Target, a DNA alkylation repair protein from Bacillaceae (possibly one domain of it): MNSYIQELVNVYSKHTDVEYAEWSKKYLRNQFEFLGIRSPIRRTLTKQFMKEHGLPTESNRKDIILMLWDLPEREYQKAALDILEKEKKNLCAEDMPWLVNLIVSK
Starting binder, a minibinder of 88 residues: MDEKKKKRLRRDEREEMLEFIRELLKLFLELAKIFVKRFEKKMKKKGDSDKTKKDKKAMKKEIKKVKKLVHEKFDRQEKLFFEEEEED

Co-folded model of the target and the binder:
Amino acid sequence: MNSYIQELVNVYSKHTDVEYAEWSKKYLRNQFEFLGIRSPIRRTLTKQFMKEHGLPTESNRKDIILMLWDLPEREYQKAALDILEKEKKNLCAEDMPWLVNLIVSK
Amino acid sequence: MDEKKKKRLRRDEREEMLEFIRELLKLFLELAKIFVKRFEKKMKKKGDSDKTKKDKKAMKKEIKKVKKLVHEKFDRQEKLFFEEEEED
Repeated sequence: MNSYIQELVNVYSKHTDVEYAEWSKKYLRNQFEFLGIRSPIRRTLTKQFMKEHGLPTESNRKDIILMLWDLPEREYQKAALDILEKEKKNLCAEDMPWLVNLIVSK
Repeated sequence: MDEKKKKRLRRDEREEMLEFIRELLKLFLELAKIFVKRFEKKMKKKGDSDKTKKDKKAMKKEIKKVKKLVHEKFDRQEKLFFEEEEED
């Protein structure tokens, strides 16, 4: 697993709530898996992670976002959106096709 | 678990899903603004105002397609919440 992604996984895994995760999965008709991290906590963790580990480079940005998008748990797609928000001025029109594909895939 | 707590948890999870879709829409609208602005600046340097208008219309059309896709995703997720309540 990519070391940037592994570190994010390590951070998120320390704040899981199994009961909340199972409730969330049931409520959404088993469409998604969840770690069970409530949004205020998740946003704080992701902000701290990006401050400490930085943002993806131009060469690995797409791969990192796609890897997060491919993880089962919904919190990782939310993390991908947080990263993209910080990176939005660095994205090009050539990125639009794969960015649009994120919408339809999840 | 009492029914009041269950109802609060259902509301909280619906808000979390709608927040995800809202953040997705917000991101794409911001990207659309950035890309249109960059395109206009580039074409202004080339002095191609007629081509710029045509390309801008094409970009706006693609933005509308993305906006429609995000809106349809929102509606589909909202229907799932509605169907769950009907099962009770």

The binding site runs over several helices of the target and the loops between them. One end is aromatic, with W23 and Y27 beside L28, R29 and F32. The middle is charged: R42, R74, K78 and K88 sit among D82, E84 and E85. The far end is greasy, built from L91, M96, L99, V100 and I103.

The binder meets this surface mostly with its first helix, whose early residues lie at the aromatic end and whose later ones reach the greasy end. Its second helix and the loop after it add contacts at both ends. Each mutant below changes one or two binder residues in the running best, the best design found so far. All structures and all effects on binding here are computer predictions, judged at the interface; none has been measured, and whether any of these designs really binds is unknown.

## Mutant 1: E13R + M17A

Both mutations are on the binder's first helix, facing the aromatic end of the site. Together they are predicted to improve binding to the target by a plain margin, so both carry forward into the running best. E13 hydrogen-bonds to the target's S24 and touches W23 and Y27. R13 gives up that hydrogen bond but lies against Y20, W23, S24 and Y27. One turn on, M17 rests on the target's L28 and F32, while the small A17 only grazes L28. The longer arginine may gain by covering more aromatic surface, but the two mutations come as a pair, so neither can be credited alone.

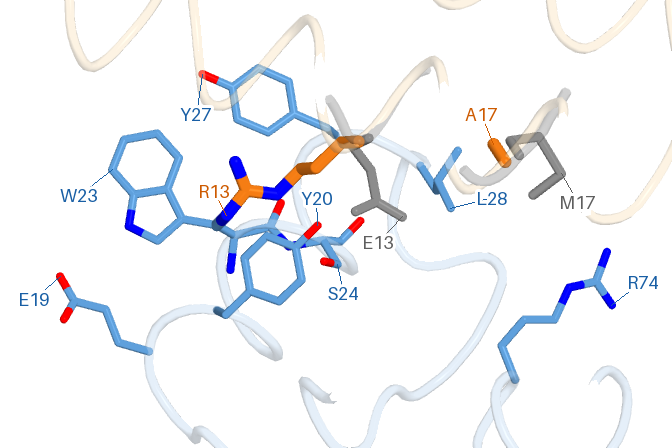
E13R + M17A beside the target's Y20, W23, S24, Y27 and L28, with the old side chains in gray, the new ones in orange and the target's residues in blue. The close-ups each come from a single predicted structure, whose polar contacts are dashed; the text goes by what most predictions agree on, which may be fewer bonds.

## Mutant 2: E16W

The next mutation is also on the first helix. Predicted affinity flag for E16W: down, by a plain margin, and the running best stays as it is. E16 sits in a polar pocket, where its side chain hydrogen-bonds to the target's Y20 and to the backbone of S39. W16 turns to S24, Y27, L28 and F34 instead. It finds plenty of surface, but a tryptophan cannot replace the polar contacts of an acid, which is the likely cost.

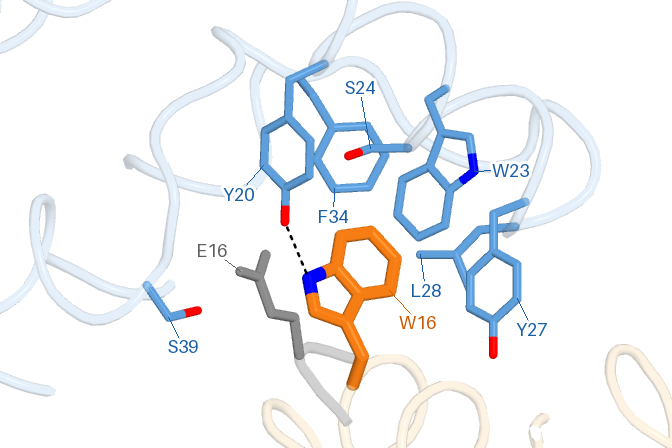
E16W near the target's Y20, S24, Y27, L28, F34 and S39.

## Mutant 3: L27N

L27 is in the middle of the first helix, resting on the target's L84. For the L27N mutant, the predicted strength of binding shrinks by a large margin, and the mutation is dropped. The model cannot place N27 with any certainty, so its new contacts can't be read. A plausible reason is that the polar asparagine gives up the greasy contact leucine makes with L84.

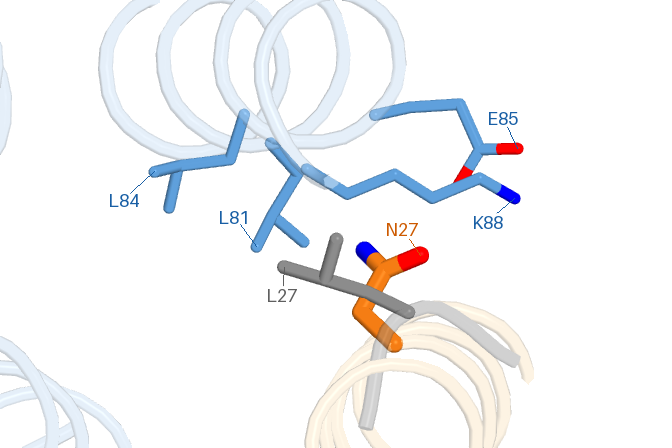
L27N near the target's L81, L84, E85 and K88.

## Mutant 4: L31F + L69I

This mutant pairs a mutation on the first helix with one on the second. Its predicted affinity, set against the running best, comes out far behind, so neither mutation is kept. L31 lies against the target's K88 and L91. F31 keeps L91, leaves K88 and reaches M96 and L99. I69 holds the same contact with V104 that L69 had. Nearby, the binder's F28 loses its touch with L99, so the bulkier F31 may be crowding its neighbor. That is only a guess, and the pairing leaves the blame unassigned.

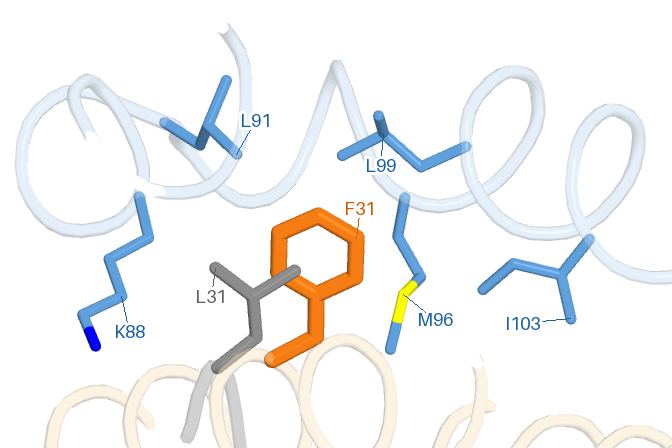
L31F near the target's K88, L91, M96 and L99.

## Mutant 5: Q77R

Q77 is on the second helix, just within reach of the target's L28. The predicted interaction made by the Q77R mutant loses a great deal of strength against the running best, which stands unchanged. R77 comes close to the target's R74. Two positive charges repel, and that is the simplest explanation. Farther along the binder, M59 and V66 also lose contacts with the target's greasy end.

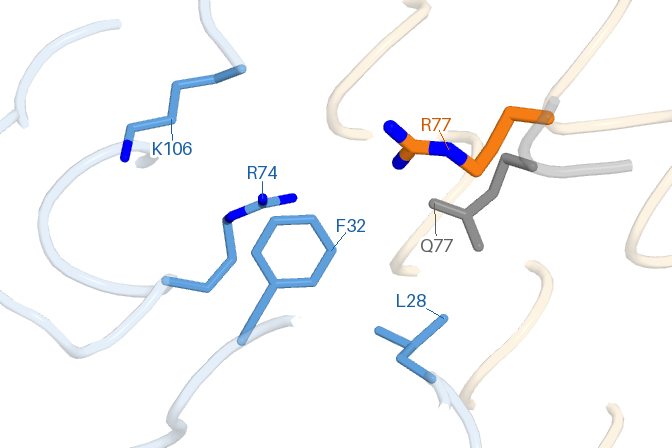
Q77R near the target's L28, F32 and R74.

## Mutant 6: R10I

R10 is near the start of the first helix, lying against the target's Y27. R10I is predicted to improve binding to the target by a large margin, and it joins the running best. I10 touches the same Y27, so the partner stays and only the chemistry changes. A greasy side chain probably suits the face of a tyrosine better here than a charged one, which gives up water to lie there. Around it, the binder's R14 now hydrogen-bonds to the backbone of Y27 and touches L28, and R13 hydrogen-bonds to Y20.

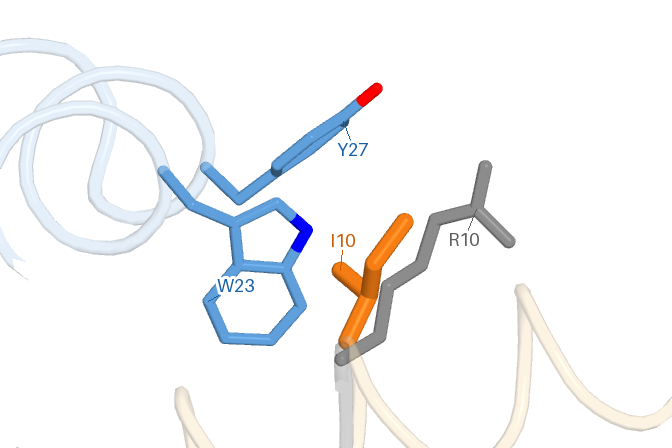
R10I against the target's Y27, with W23 close by.

## Mutant 7: L31M

This mutation returns to position 31 on the first helix, now changed alone. Predicted affinity flag for L31M: flat, and the running best keeps its leucine. M31 holds both of leucine's contacts, the target's K88 and L91, and adds L99. Methionine is also greasy and of similar size, so an even result is unsurprising. Elsewhere, the binder's V70 loses its contact with I103.

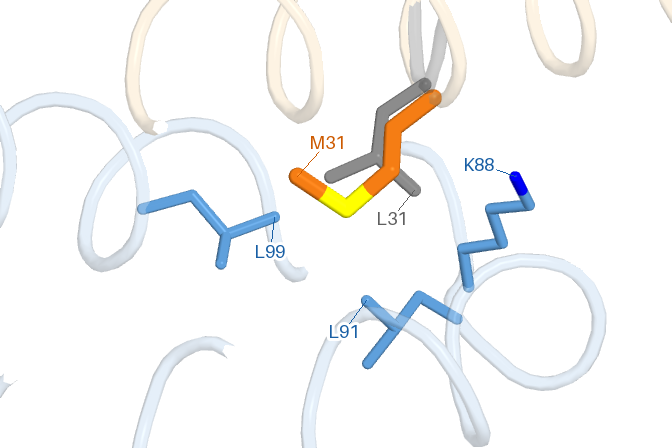
L31M near the target's K88, L91 and L99.

## Mutant 8: E30D + L80F

One mutation is on the first helix, the other on the second. For the E30D + L80F mutant, the predicted strength of binding shrinks by a large margin, and both are dropped. D30 keeps the salt bridge to the target's K88 and stays near the like-charged E85, much as E30 does. F80 keeps its backbone hydrogen bond to R29 but loses contact with Q31. The local contacts barely change, so they don't explain so large a drop, and the two mutations can't be separated. The binder's R14 does lose its hold on the backbone of Y27.

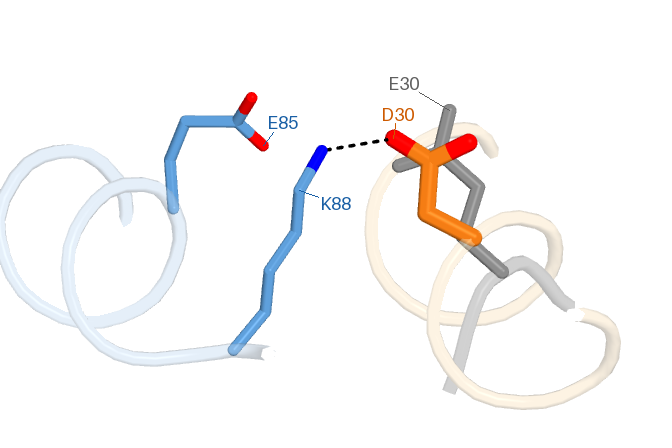
E30D between the target's E85 and K88.

## Mutant 9: E84Y

E84 is in the loop after the second helix, where it forms a salt bridge with the target's R29. The predicted affinity of the E84Y mutant, set against the running best, comes out far behind, and E84 stays. Y84 lies against the target's Y27 instead. Trading one ring-on-ring contact for a charge pair looks like a poor exchange here, since tyrosine has no negative charge to offer R29.

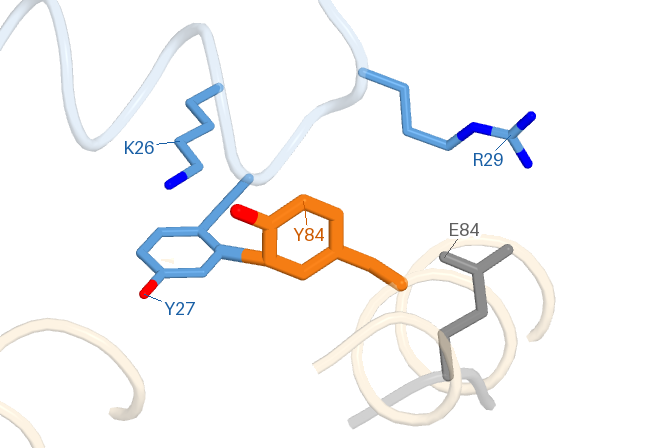
E84Y near the target's Y27 and R29, with the old binder laid onto the new pose.

## Mutant 10: E84K

The same loop position now receives a positive charge. The predicted interaction made by the E84K mutant loses much of its strength against the running best, and the mutation is not kept. K84 also settles against the target's Y27, and the salt bridge with R29 is gone. Lysine and arginine carry the same charge, so what was an attraction probably becomes a repulsion. The binder's E16 picks up S39, but that doesn't rescue the mutant.

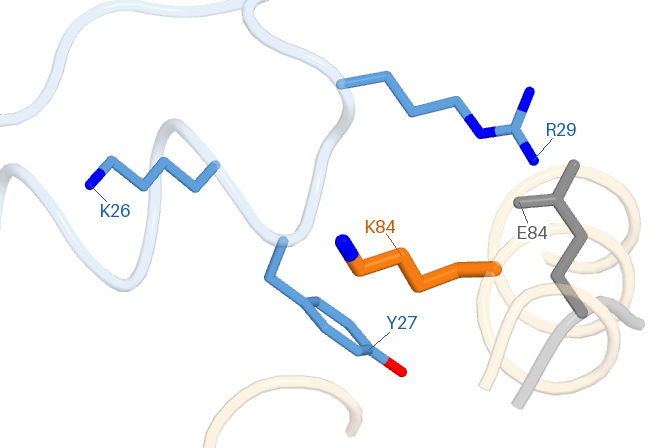
E84K near the target's Y27 and R29, with the old binder laid onto the new pose.

## Mutant 11: E84D

This is the mildest change at the position: the same charge on a side chain one carbon shorter. E84D is nevertheless predicted to impair binding to the target by a large margin, and the running best holds. D84 still forms the salt bridge with the target's R29, so charge pairing alone can't account for the result. The shorter reach may disturb the fit nearby, where the binder's R13 loses its hydrogen bonds to Y20 and S24, but the contacts don't settle it.

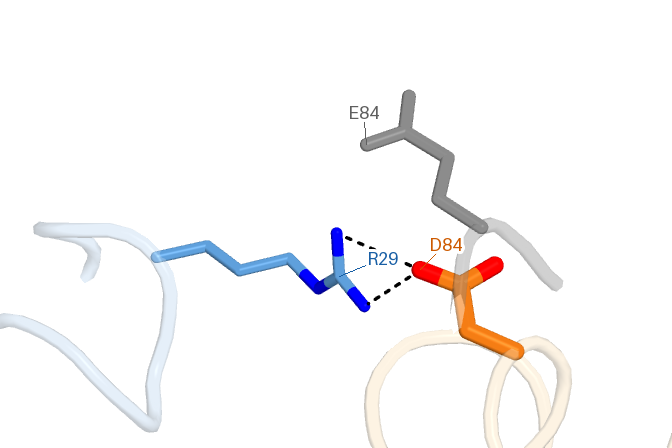
E84D and its partner on the target, R29.

## Mutant 12: F81L

F81 is at the end of the second helix, lying against the target's L28 and R29. Predicted affinity flag for F81L: far down, so the phenylalanine remains. L81 touches Y27 and gives up both L28 and R29. Leucine is greasy too, but smaller and without a ring, so it probably fills this spot less well. The binder's R14 also loses its contacts with Y27's backbone and L28.

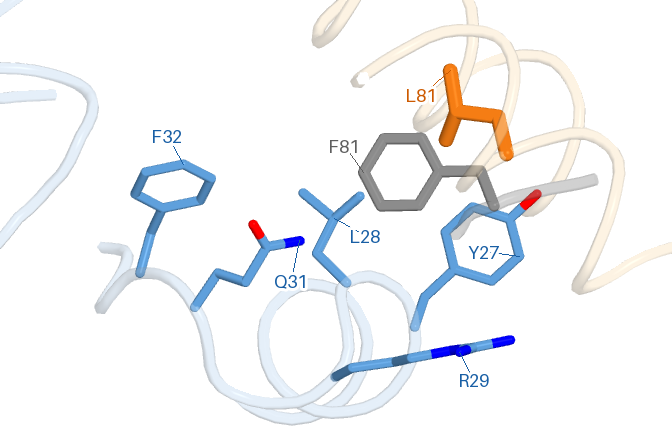
F81L near the target's Y27, L28 and R29.

## Mutant 13: E16R

Position 16 on the first helix comes up again, this time with its charge reversed. For the E16R mutant, the predicted strength of binding shrinks by a large margin, and E16 stays. In the running best, E16 hydrogen-bonds to the target's S39 and forms a salt bridge with K78. R16 loses both and turns to Y20, S24 and Y27, hydrogen-bonding to the first two. New hydrogen bonds don't make up the difference, probably because a positive side chain cannot pair with K78.

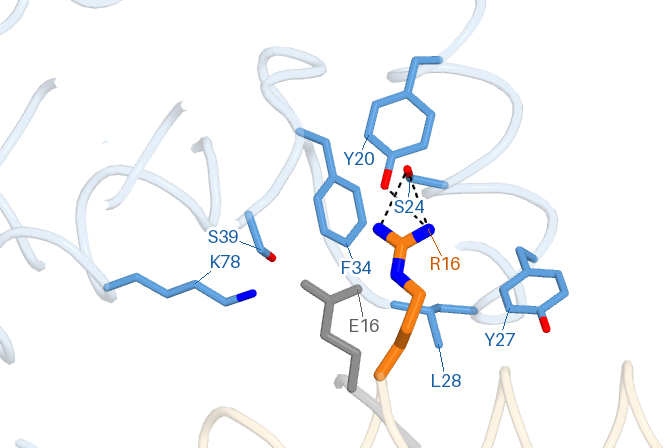
E16R near the target's Y20, S24, Y27, S39 and K78.

## Mutant 14: E84Q

Glutamine keeps glutamate's length and shape but drops its charge. The predicted affinity of the E84Q mutant, set against the running best, comes out far behind, and the mutation is discarded. Q84 leaves R29 and lies against the target's Y27, just as Y84 and K84 do. With size nearly constant, the lost negative charge is the likeliest cause.

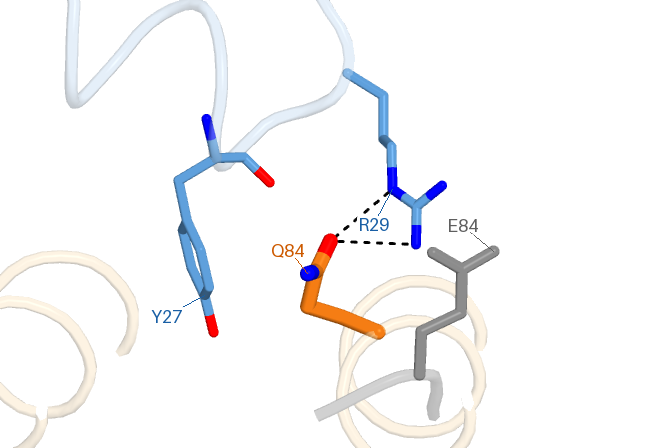
E84Q near the target's Y27 and R29, with the old binder laid onto the new pose.

## Mutant 15: F35G

F35 is toward the end of the first helix, its ring set among the target's L91, C92, A93 and M96. The predicted interaction made by the F35G mutant loses a great deal of strength against the running best, which keeps F35. G35 has no side chain and only brushes M96. Removing a whole ring from a greasy pocket leaves little to hold it, which is probably reason enough.

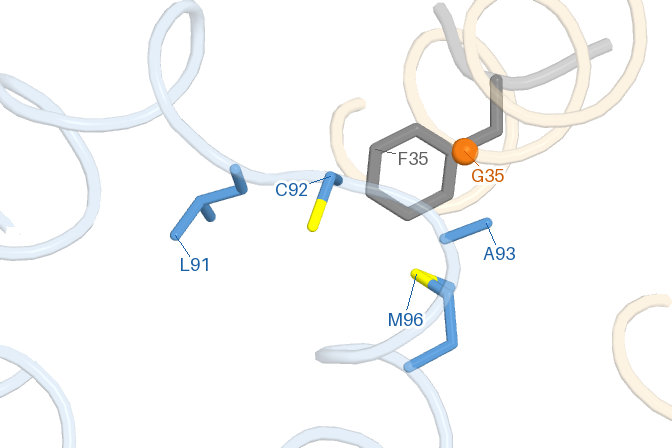
F35G near the target's L91, C92, A93 and M96.

## Mutant 16: I10V + E30Q

Both mutations are on the first helix, two of its subtler possible changes. Together they are predicted to impair binding to the target by a large margin, and neither is kept. V10 is one carbon shorter than I10 and hardly reaches the target's Y27. Q30 still touches and hydrogen-bonds to K88, but the salt bridge is gone, along with the nearby repulsion from E85. Lost reach at 10 and lost charge at 30 are both possible causes, and this pairing can't tell them apart.

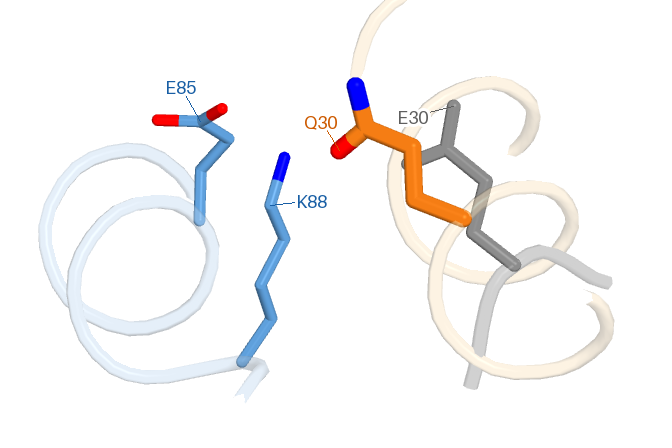
E30Q between the target's E85 and K88.

## Mutant 17: A32Y

A32 is on the first helix but has no lasting contact with the target. Predicted affinity flag for A32Y: far down, and the alanine stays. Y32 makes no lasting contact either, so the mutation's own contacts don't explain the loss. What does change is farther up the helix, where the binder's R14 loses Y27's backbone and L28. How a bulky ring at 32 would cause that is unclear.

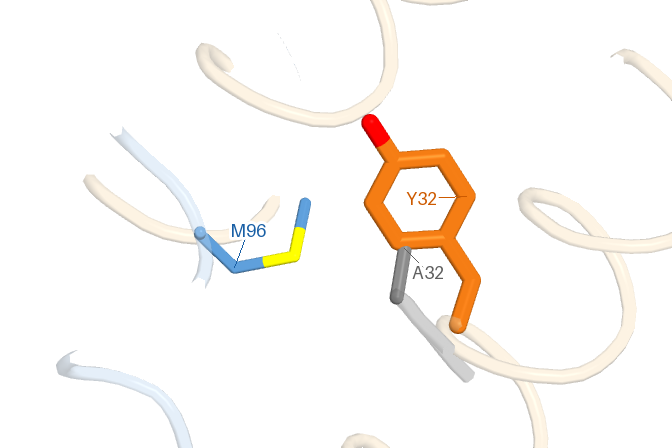
A32Y, with the target's M96 the nearest residue drawn.

## Mutant 18: K6Q

K6 is near the start of the first helix, at the edge of the interface, where it just reaches the target's Y27. For the K6Q mutant, the predicted strength of binding persists, and the running best is left as it is. Q6 has no lasting contact with the target. So little was held here that little could be lost, which fits the even result.

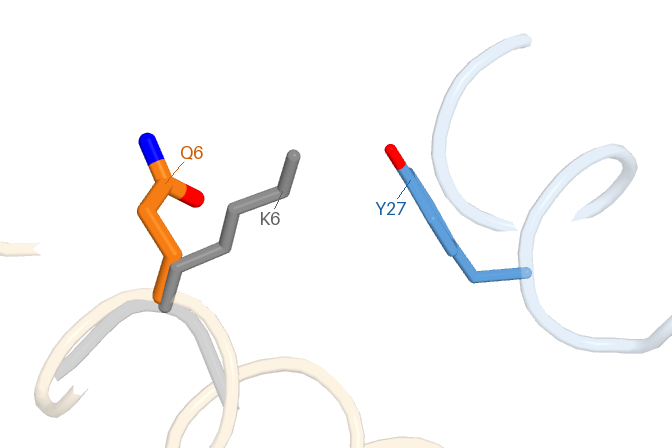
K6Q at the edge of the interface, near the target's Y27.

## Mutant 19: E23R

E23 is on the first helix, over the charged middle of the site, but it has no lasting contact with the target. The predicted affinity of the E23R mutant, set against the running best, comes out plainly ahead, and the mutation carries forward. R23 forms salt bridges with the target's D82 and E85 and lies against L81. It also comes near the positive R42, an unfavorable neighbor. Two opposite charges probably outweigh one like charge, and an idle position becomes a working one.

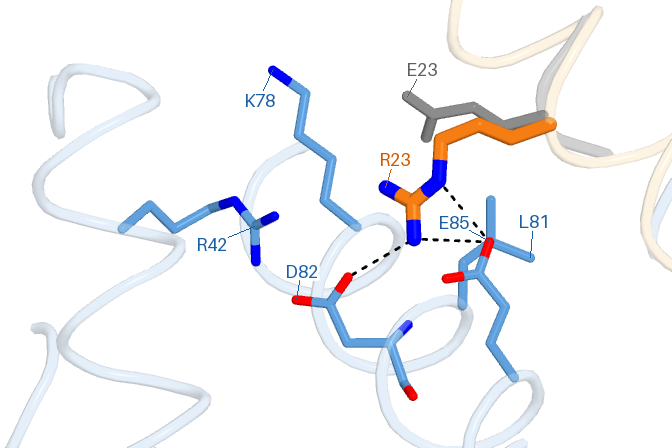
E23R near the target's R42, L81, D82 and E85.

## The overall best

The last mutant is the overall best: the starting binder plus E13R, M17A, R10I and E23R. Its predicted binding is far better than the start's.

Best design: MDEKKKKRLIRDRREEALEFIRRLLKLFLELAKIFVKRFEKKMKKKGDSDKTKKDKKAMKKEIKKVKKLVHEKFDRQEKLFFEEEEED

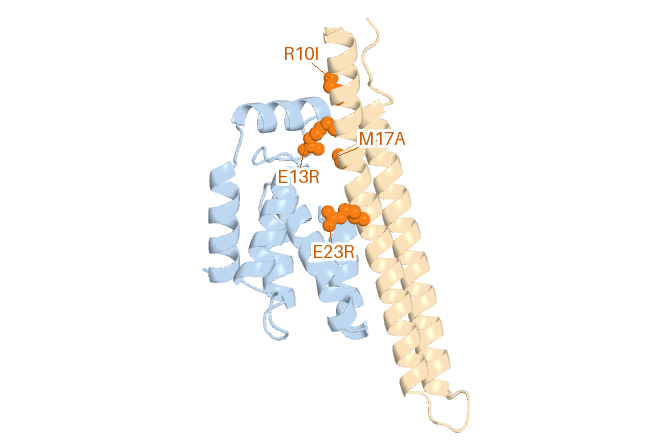
The whole complex of the best design, with the target in pale blue, the binder in pale orange and the side chains that differ from the start as orange spheres.

## What this target wants from a binder

At the aromatic end, the predictions favor a greasy side chain at binder position 10, long enough to cover the target's Y27. Isoleucine clearly beats arginine there; valine looks too short, though it was tried only alongside E30Q. Arginine at 13 and alanine at 17 are favored as a pair, with their separate shares unknown.

Two acids look hard to replace. E16 serves the target's S39 and K78, and both tryptophan and arginine do worse there. E84 faces R29, and tyrosine, lysine, aspartate and glutamine all fall far behind, so both its charge and its length seem to matter. Over D82 and E85 the preference flips, and arginine at 23 is favored. At 77, arginine is best avoided, as it comes close to the target's R74.

Greasy contacts carry much of the rest. The predictions favor leucine at 27 over asparagine, and phenylalanine at 35 over glycine and at 81 over leucine. Position 31 accepts leucine or methionine; phenylalanine is doubtful, having failed only in company with L69I. E30 is worth keeping beside K88, though its replacements were never tested alone. Alanine is favored over tyrosine at 32, for reasons the contacts don't show, while position 6 seems free to vary.

The broader lesson is to match each stretch of this surface in kind: greasy side chains on its greasy and aromatic patches, acids facing its lysines and arginines, and a positive charge where its own acids cluster. A new contact is no guarantee, since several mutants gain contacts and are still predicted to bind less well.